# Antibody mutations at the surface of a YbgC/FadM family thioesterase

A lone tryptophan stood out among the residues of the modelled binding site, which combined helical surfaces rich in charged side chains with loops and the C-terminal tail. The target was a YbgC/FadM family acyl-CoA thioesterase from Polyangiaceae, and the binder was an antibody Fv.

Target sequence: MAAPDQKQPPPAHLTSRMTLSVRFCETDLMGIVHHANYLTYFEAGRVDWLHRRGISYEKWVEMGIHLPVVEAKLRYRKAARFDETLVVETTCAEVSRVTVRFSYRIVRGADVICEGETLLACVGNELAPKRLPPEIAAVFRSPETV

Starting design: VH: QVQLQESGPGLVKPSETLSLTCTVSGFSITDYLLHWVRQAPGKGLEWLGVINYKGQTLYNTPFTSRLTISVDTSKNQFSLKLSSVTAADTAVYYCARQWPNAFDHWGQGTLVTVSS VL: EIVLTQSPDFQSVTPKEKVTITCRASQSVDVYLHWYQQKPDQSPKLLIKHASILQSGIPSRFSGSGSGTDFTLTINSLEAEDAATYYCQQSYSNLLTFGQGTKLEIK

Structure prediction before any mutation:
Amino acid sequence: MAAPDQKQPPPAHLTSRMTLSVRFCETDLMGIVHHANYLTYFEAGRVDWLHRRGISYEKWVEMGIHLPVVEAKLRYRKAARFDETLVVETTCAEVSRVTVRFSYRIVRGADVICEGETLLACVGNELAPKRLPPEIAAVFRSPETV
Amino acid sequence: QVQLQESGPGLVKPSETLSLTCTVSGFSITDYLLHWVRQAPGKGLEWLGVINYKGQTLYNTPFTSRLTISVDTSKNQFSLKLSSVTAADTAVYYCARQWPNAFDHWGQGTLVTVSS
Amino acid sequence: EIVLTQSPDFQSVTPKEKVTITCRASQSVDVYLHWYQQKPDQSPKLLIKHASILQSGIPSRFSGSGSGTDFTLTINSLEAEDAATYYCQQSYSNLLTFGQGTKLEIK
């Protein structure tokens, strides 16, 4: 039986990796990263993913293109602590005319810390749905240049 | 108006370092990937490498030991250094902007001759 | 390394003719294939991006087609100013490569 949530391996050329160090302000009184802060790590990974393909959000805003997150899913596997080094593996899993889906895997060495996904909708300045221009959509299917 | 302009010495002695600067105007280099491409006289285009505003680079395989590309975001400039040059490095050198995946704007090019 | 091979290397053409230039990749580049025009003593100029998307400001007589390994640049009703060298370039790999070039001359 094929399960509807069976994972597929991410396309290797659509994944970029970003290293970060956990800051003190990101941890709670137990000394571990607060669960909400993993979303900021996903965002940093997504921004890095775009930068490696030569894209800035500022340029897209100038073009009247906005990509708000409309859905997020997270699975927490292990705790991370202040000053630990994490790698955020960010993958563009799907692109359509009006949406982009990113998946994330945060690791500390061999340990998987957190996994997740974000769904972004393409909207115009009025927050109404807008088709992603084909030349921009092509970037989401291309490998990192740097 | 979007402009890129190469500058630097037009003559370099063999074994020395070729050094060029690309000054851009009409856009911020923080928004784009920036490339160096060269063309030997009468020959085709050869991609050298790329840099983003954070200083991350990728170099074409034959140049990995000799090429350094760097960026100065405060001056809206990026640069190329190619060490240990020979006559084979004589070429017109272009800087170019990538957006989104193609080189949409090019500098005018500058000829660098490697000669004693 | 992805090698791009253009055909022909050189072509002498008559004004108002339809001209076709091909670019063949040594492995699939999907649609990440771009075309440039370079006139004598000038910088390259982007004509076509992503195989078939015409760059703003380029005359509609230029068109591109193809995907995967086989790509074509077409000039419908050639004009004298189209005498130039044409290059394909792939961005599928982060190690970017150009074709060897195709020189068009007007008879």

All structures and binding effects described here were computed, and would need to be confirmed by experiment. Antibody residues are marked HC (heavy chain) or LC (light chain) and numbered sequentially along each chain; unmarked residues belong to the target. Each mutant was made from, and compared with, the best design up to that point, called the reference.

## The C-terminal tail and the Ser56 region

LC Asn94→Arg altered CDR-L3. The starting design could not be placed reliably on the target, so the asparagine had no assignable partners. For this mutant, binding was expected to be stronger than that of the start, and it became the reference. The arginine lay against Glu144, formed a salt bridge with it and hydrogen-bonded to the backbone of Val146. A long, positive side chain probably helped to anchor the acidic tail.

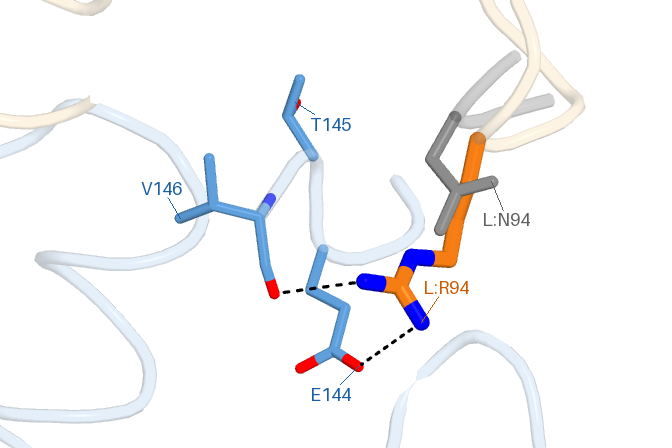
LC Asn94→Arg, with the old side chain in gray, the new one in orange, and target residues Glu144, Thr145 and Val146 in blue. In every panel, a dashed line is a polar contact in that particular model; the text follows the consensus of the predictions, so the two can differ.

HC Asp31→Thr replaced a CDR-H1 aspartate that hydrogen-bonded to Ser56 and sat near the like charge of Glu62. With threonine in place, predicted binding stayed level, and the aspartate was retained. The threonine rested against Glu58. Relief of charge repulsion may have offset the loss of the hydrogen bond.

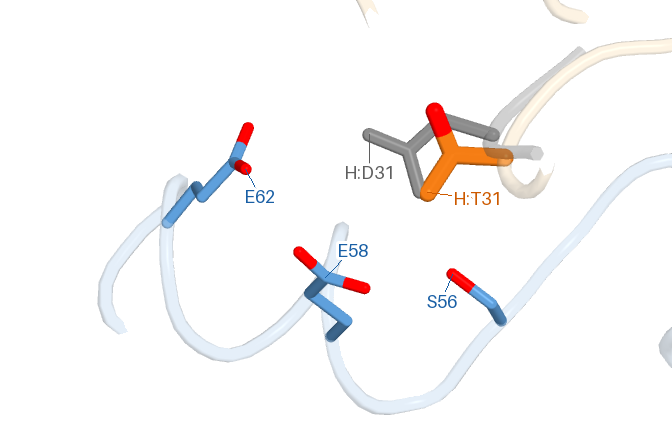
HC Asp31→Thr beside Ser56, Glu58 and Glu62.

## HC loops along the Glu135 helix and the tail

HC Pro100→Leu changed a CDR-H3 residue that lay on Glu135 and Val139. The mutation was predicted to be an improvement and was carried forward. Leucine kept both partners and also reached Ile136, suggesting that it covered the nonpolar part of this helix more fully. Elsewhere, LC Arg94 gained a hydrogen bond to the Glu144 backbone, and HC Asp31 came near the similarly charged Glu58.

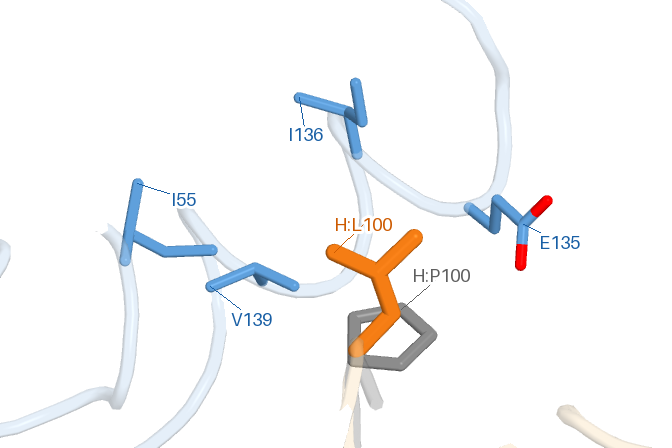
HC Pro100→Leu with Ile55, Glu135, Ile136 and Val139.

HC Leu100→Arg exchanged that leucine, in contact with Glu135, Ile136 and Val139, for a charged residue. Binding was expected to be far weaker than the reference's, so leucine stayed. No dependable model of the complex emerged. Although Glu135 offered an opposite charge, the largely hydrophobic surroundings probably made a guanidinium group costly to bury.

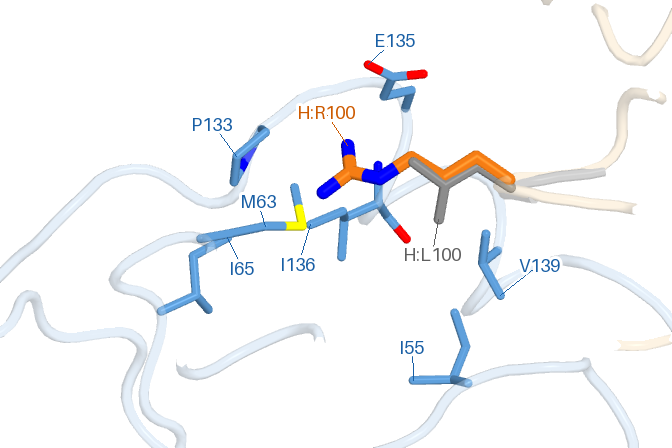
HC Leu100→Arg, laid onto the earlier design's pose, among Ile55, Met63, Glu135, Ile136 and Val139.

HC His35→Gly removed a CDR-H1 side chain that only grazed Thr145. With glycine in place, computed binding fell, and the mutant was set aside. Glycine made no lasting contact with the target, and HC Val50 lost its hold on Thr145 and Val146. The histidine may therefore have mattered mainly as a support for its neighbors.

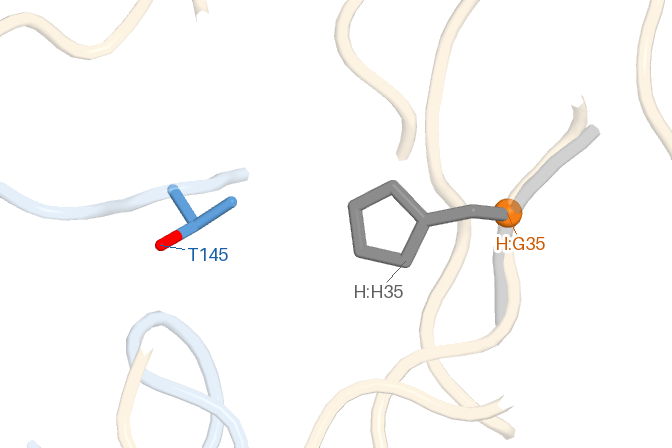
HC His35→Gly near Thr145.

HC Asn101→Trp replaced a CDR-H3 asparagine that hydrogen-bonded to Ser142. The prediction was a large setback, and the mutation was dropped. The antibody could no longer be positioned with confidence. The bulky indole probably could not fit where a small amide had met the start of the tail.

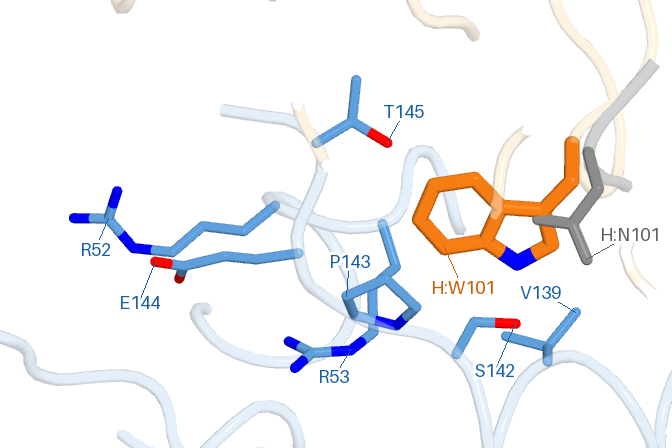
HC Asn101→Trp with Arg52, Arg53, Val139 and the stretch from Ser142 to Thr145.

HC Val50→Tyr enlarged a CDR-H2 residue that sat against Thr145 and Val146. For this mutant, binding was expected to be much weaker than the reference's, and valine was kept. With no trustworthy bound arrangement, new contacts could not be assigned. Crowding of the space occupied by the tail was a plausible cause.

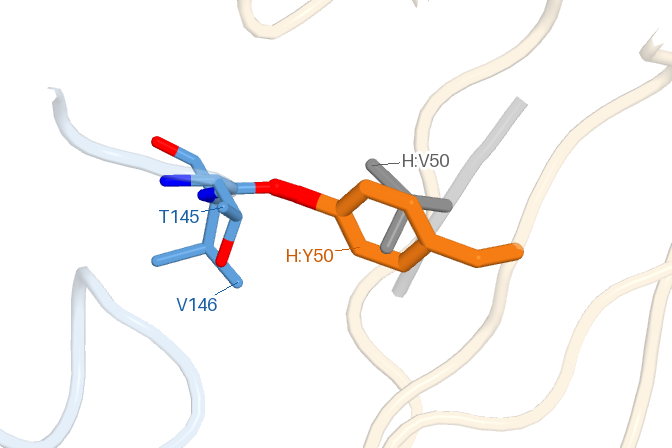
HC Val50→Tyr next to Thr145 and Val146.

## LC loops at Glu144 and Glu135

LC Arg94→Pro replaced the arginine that lay along Glu144 and hydrogen-bonded to its backbone. With proline in place, predicted binding fell, and the reference stood. Proline touched Pro143 instead, while HC Tyr53 gained a hydrogen bond to His51 and HC Asp31 lost contact with Lys59. Having neither a charge nor a hydrogen-bond donor, proline presumably had little to offer Glu144.

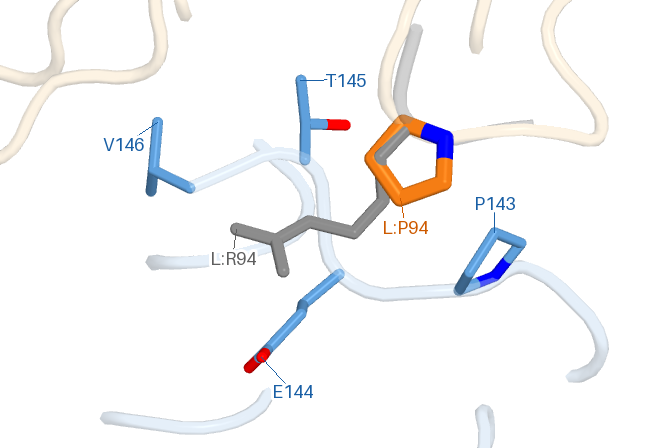
LC Arg94→Pro along the tail from Pro143 to Val146.

LC Arg94→Tyr put an aromatic ring in place of the same arginine at Glu144. This was computed to be a major setback and was not adopted. The tyrosine only brushed Glu144. Its rigid, neutral side chain seemed unable to follow the tail as the flexible, charged arginine had.

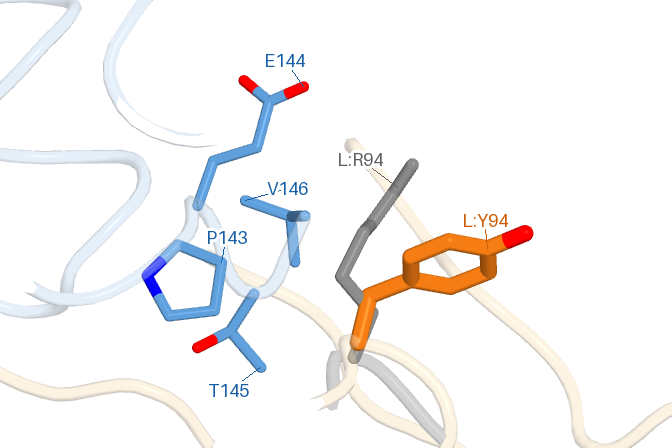
LC Arg94→Tyr with Pro143, Glu144, Thr145 and Val146.

LC Ile53→Arg changed a CDR-L2 residue that rested on Glu135. Binding was expected to be on par with the reference's, and isoleucine remained. The arginine made only glancing contact with Pro134 and Glu135 and formed no salt bridge. This position was probably exposed enough to tolerate a charge without profiting from it.

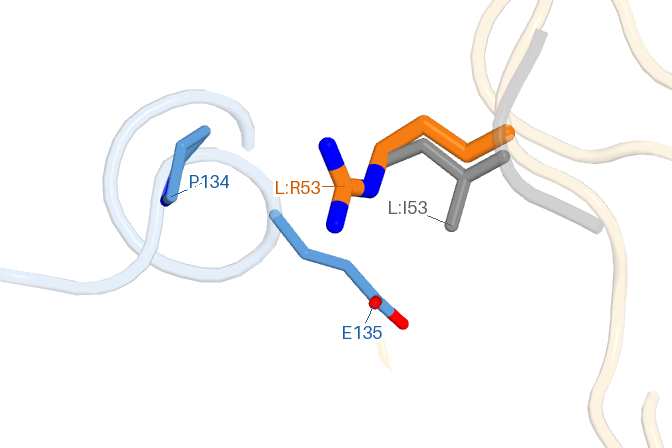
LC Ile53→Arg beside Pro134 and Glu135.

## Around Lys59, Ala138 and Thr145

HC Trp99→Glu replaced a CDR-H3 tryptophan that lay against Lys59. With glutamate in place, modelled binding fell, and tryptophan was retained. The glutamate formed a salt bridge with Lys59, while HC Asp31 lost its contact with that lysine. An ion pair competing with water apparently did not make up for the broad surface of the indole.

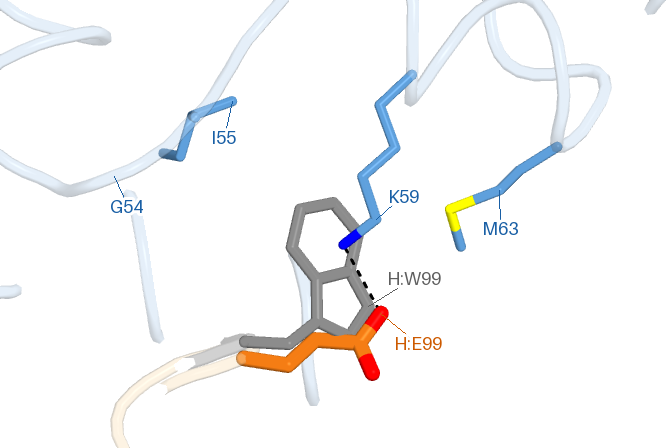
HC Trp99→Glu with Gly54, Ile55, Lys59 and Met63.

LC Tyr32→Phe removed the hydroxyl from a CDR-L1 tyrosine that contacted Ala138 and Arg141 and hydrogen-bonded to the Ala138 backbone. The mutation was a predicted improvement and entered the reference. Phenylalanine kept both neighbors and added Ser142, and LC Tyr92 reached His13. Meanwhile, HC Asn52 left Val146, and LC Arg94 lost its hydrogen bond to the Glu144 backbone. Without a hydroxyl to accommodate, the ring may have settled more snugly against the end of the helix.

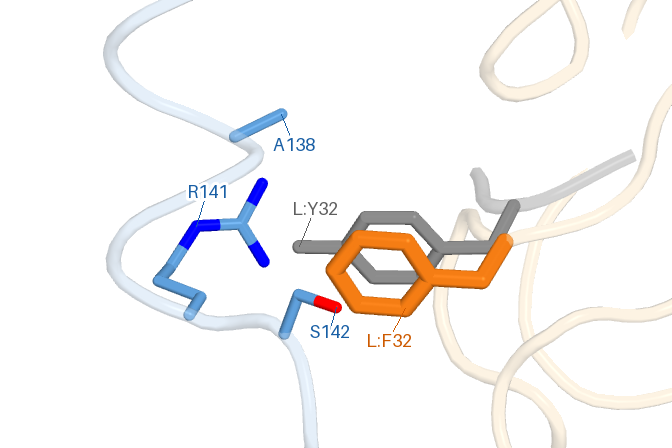
LC Tyr32→Phe against Ala138, Arg141 and Ser142.

HC Gln98→Asp altered a CDR-H3 glutamine that hydrogen-bonded to Thr145. For this mutant, binding was expected to be far weaker than the reference's, and it was discarded. Aspartate found no stable partner on the target. HC Asn101 also lost its bond to Ser142, HC Trp99 its contact with Trp60, and LC Lys49 its packing against Glu135, although HC Asn52 picked up Val146 and HC Trp99 reached Met63. The shorter side chain probably left an unpaired charge that unsettled the loop.

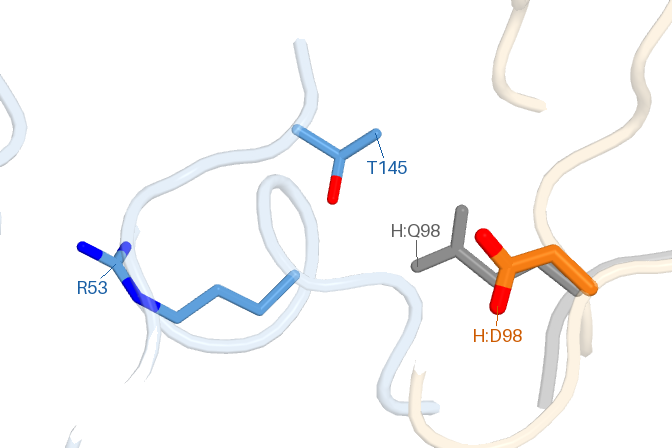
HC Gln98→Asp near Arg53 and Thr145.

## The Arg52 region and the adjoining tail

HC Gln56→Tyr replaced a CDR-H2 glutamine in faint contact with Arg52 and Val146. With tyrosine in place, predicted binding held level, and the reference was unchanged. The ring only skimmed Val146, and HC Asn52 regained contact with that residue. Extra bulk here seemed to find little to grip or to obstruct.

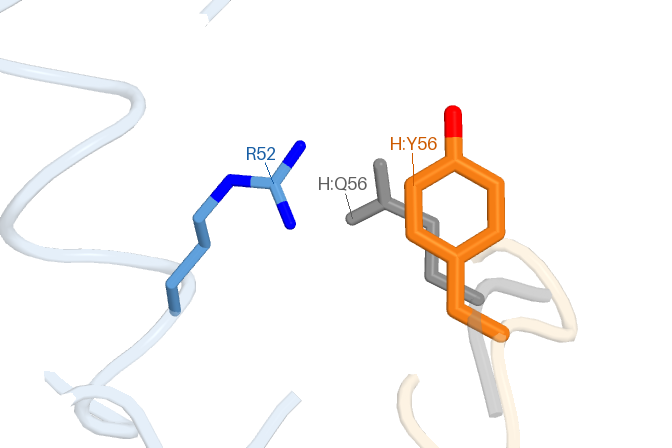
HC Gln56→Tyr beside Arg52.

HC Leu33→Tyr enlarged a CDR-H1 leucine nestled against Gly54, Thr145 and Val146. It was predicted to be a severe setback, so leucine was kept. Tyrosine preserved those contacts and hydrogen-bonded to the His51 backbone. HC Asp31 traded its interactions with Ser56 for a salt bridge to Lys59, and Val146 lost HC Val50 while gaining LC Arg94. These exchanges did not readily explain so large an effect, though the ring may have pushed its neighbors out of place.

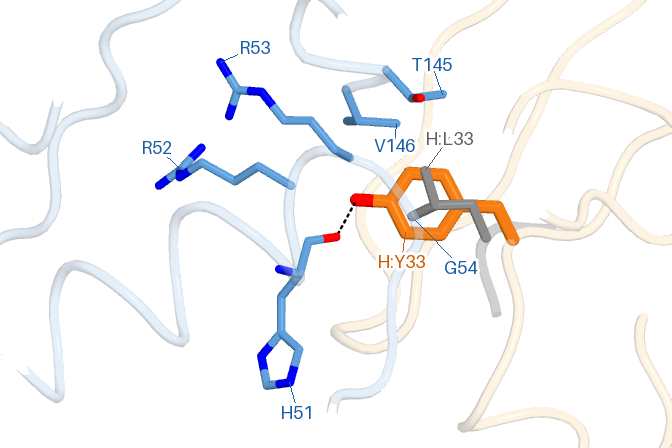
HC Leu33→Tyr with His51, Gly54, Thr145 and Val146.

LC Arg94→Leu replaced the arginine, which at this stage packed against Glu144, formed a salt bridge with it and hydrogen-bonded to the Val146 backbone. Binding was expected to be weaker than the reference's, and arginine stayed. Leucine still lay against Glu144 but made neither polar interaction. Together with the proline and tyrosine mutants, this suggested that charge and hydrogen bonding contributed more here than packing alone could supply.

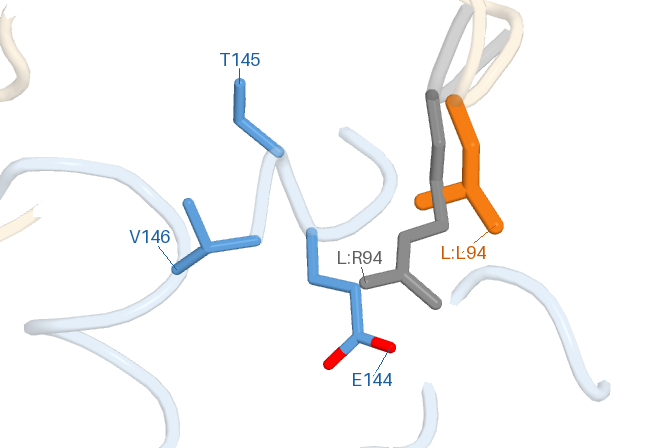
LC Arg94→Leu next to Glu144, Thr145 and Val146.

HC Gln56→Glu placed an acid where glutamine had lightly touched Arg52 and Val146. With glutamate in place, predicted binding rose, and the mutation was kept. The glutamate formed a salt bridge with Arg52. HC Asn52 also met Val146 and HC Trp99 met Ile55, while LC Arg94 lost its bond to the Val146 backbone. Because glutamate resembles glutamine in size, and neutral tyrosine had made little difference, charge was the likely source of the gain.

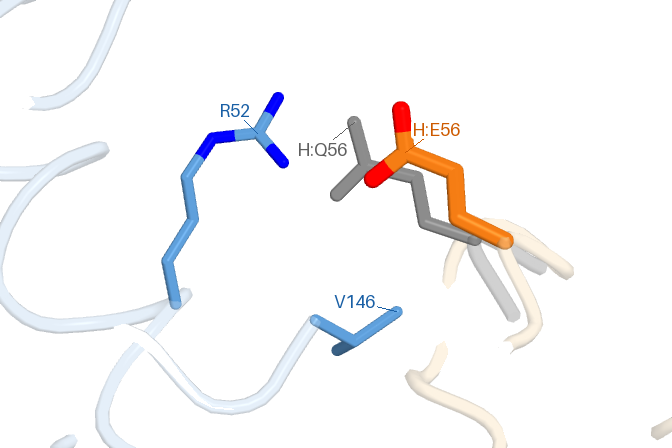
HC Gln56→Glu with Arg52 and Val146.

## The interface as a whole

The best design combined HC Gln56→Glu, HC Pro100→Leu, LC Tyr32→Phe and LC Asn94→Arg. It was predicted to bind far better than the start, and its interface was modelled with confidence.

Final design: VH: QVQLQESGPGLVKPSETLSLTCTVSGFSITDYLLHWVRQAPGKGLEWLGVINYKGETLYNTPFTSRLTISVDTSKNQFSLKLSSVTAADTAVYYCARQWLNAFDHWGQGTLVTVSS VL: EIVLTQSPDFQSVTPKEKVTITCRASQSVDVFLHWYQQKPDQSPKLLIKHASILQSGIPSRFSGSGSGTDFTLTINSLEAEDAATYYCQQSYSRLLTFGQGTKLEIK

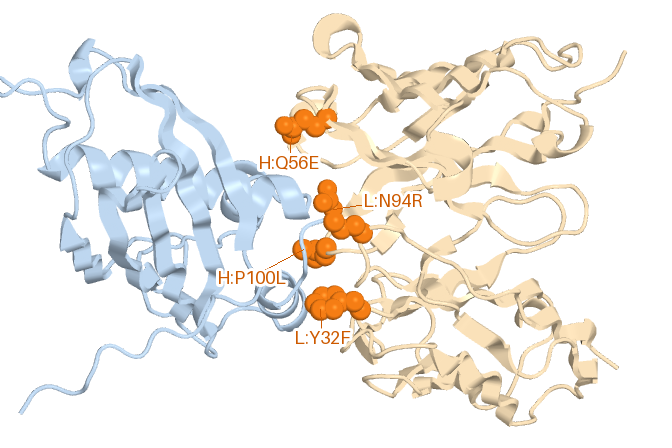
The whole final complex, with the target in pale blue, the binder in pale orange, and the side chains that differ from the start as orange spheres.

The predictions favored a binder that held the C-terminal tail with both chains. Arginine at LC 94 paired with Glu144 and bonded to the tail's backbone, and it outranked every neutral residue tried there. The amides HC Gln98 and HC Asn101 supplied hydrogen bonds to Thr145 and Ser142, respectively. The aliphatic HC Leu33 and HC Val50 cradled Thr145 and Val146, apparently with support from HC His35.

Against the helices, the predictions favored nonpolar surface: leucine at HC 100 by Glu135, phenylalanine at LC 32 by Ala138 and Arg141, and tryptophan at HC 99 by Ile55, Lys59 and Trp60. They also favored an acid at HC 56, opposite Arg52. HC 31 and LC 53 each tolerated the one substitution tried.

The predictions argued against large aromatic residues at HC 33, HC 50, HC 101 and LC 94, against glycine at HC 35, and against the charges tried at HC 98, HC 99 and HC 100. A nearby opposite charge on the target was not enough to justify a charged residue: the salt bridges that improved predicted binding came from replacing amides, and hydrophobic contacts were best left in place.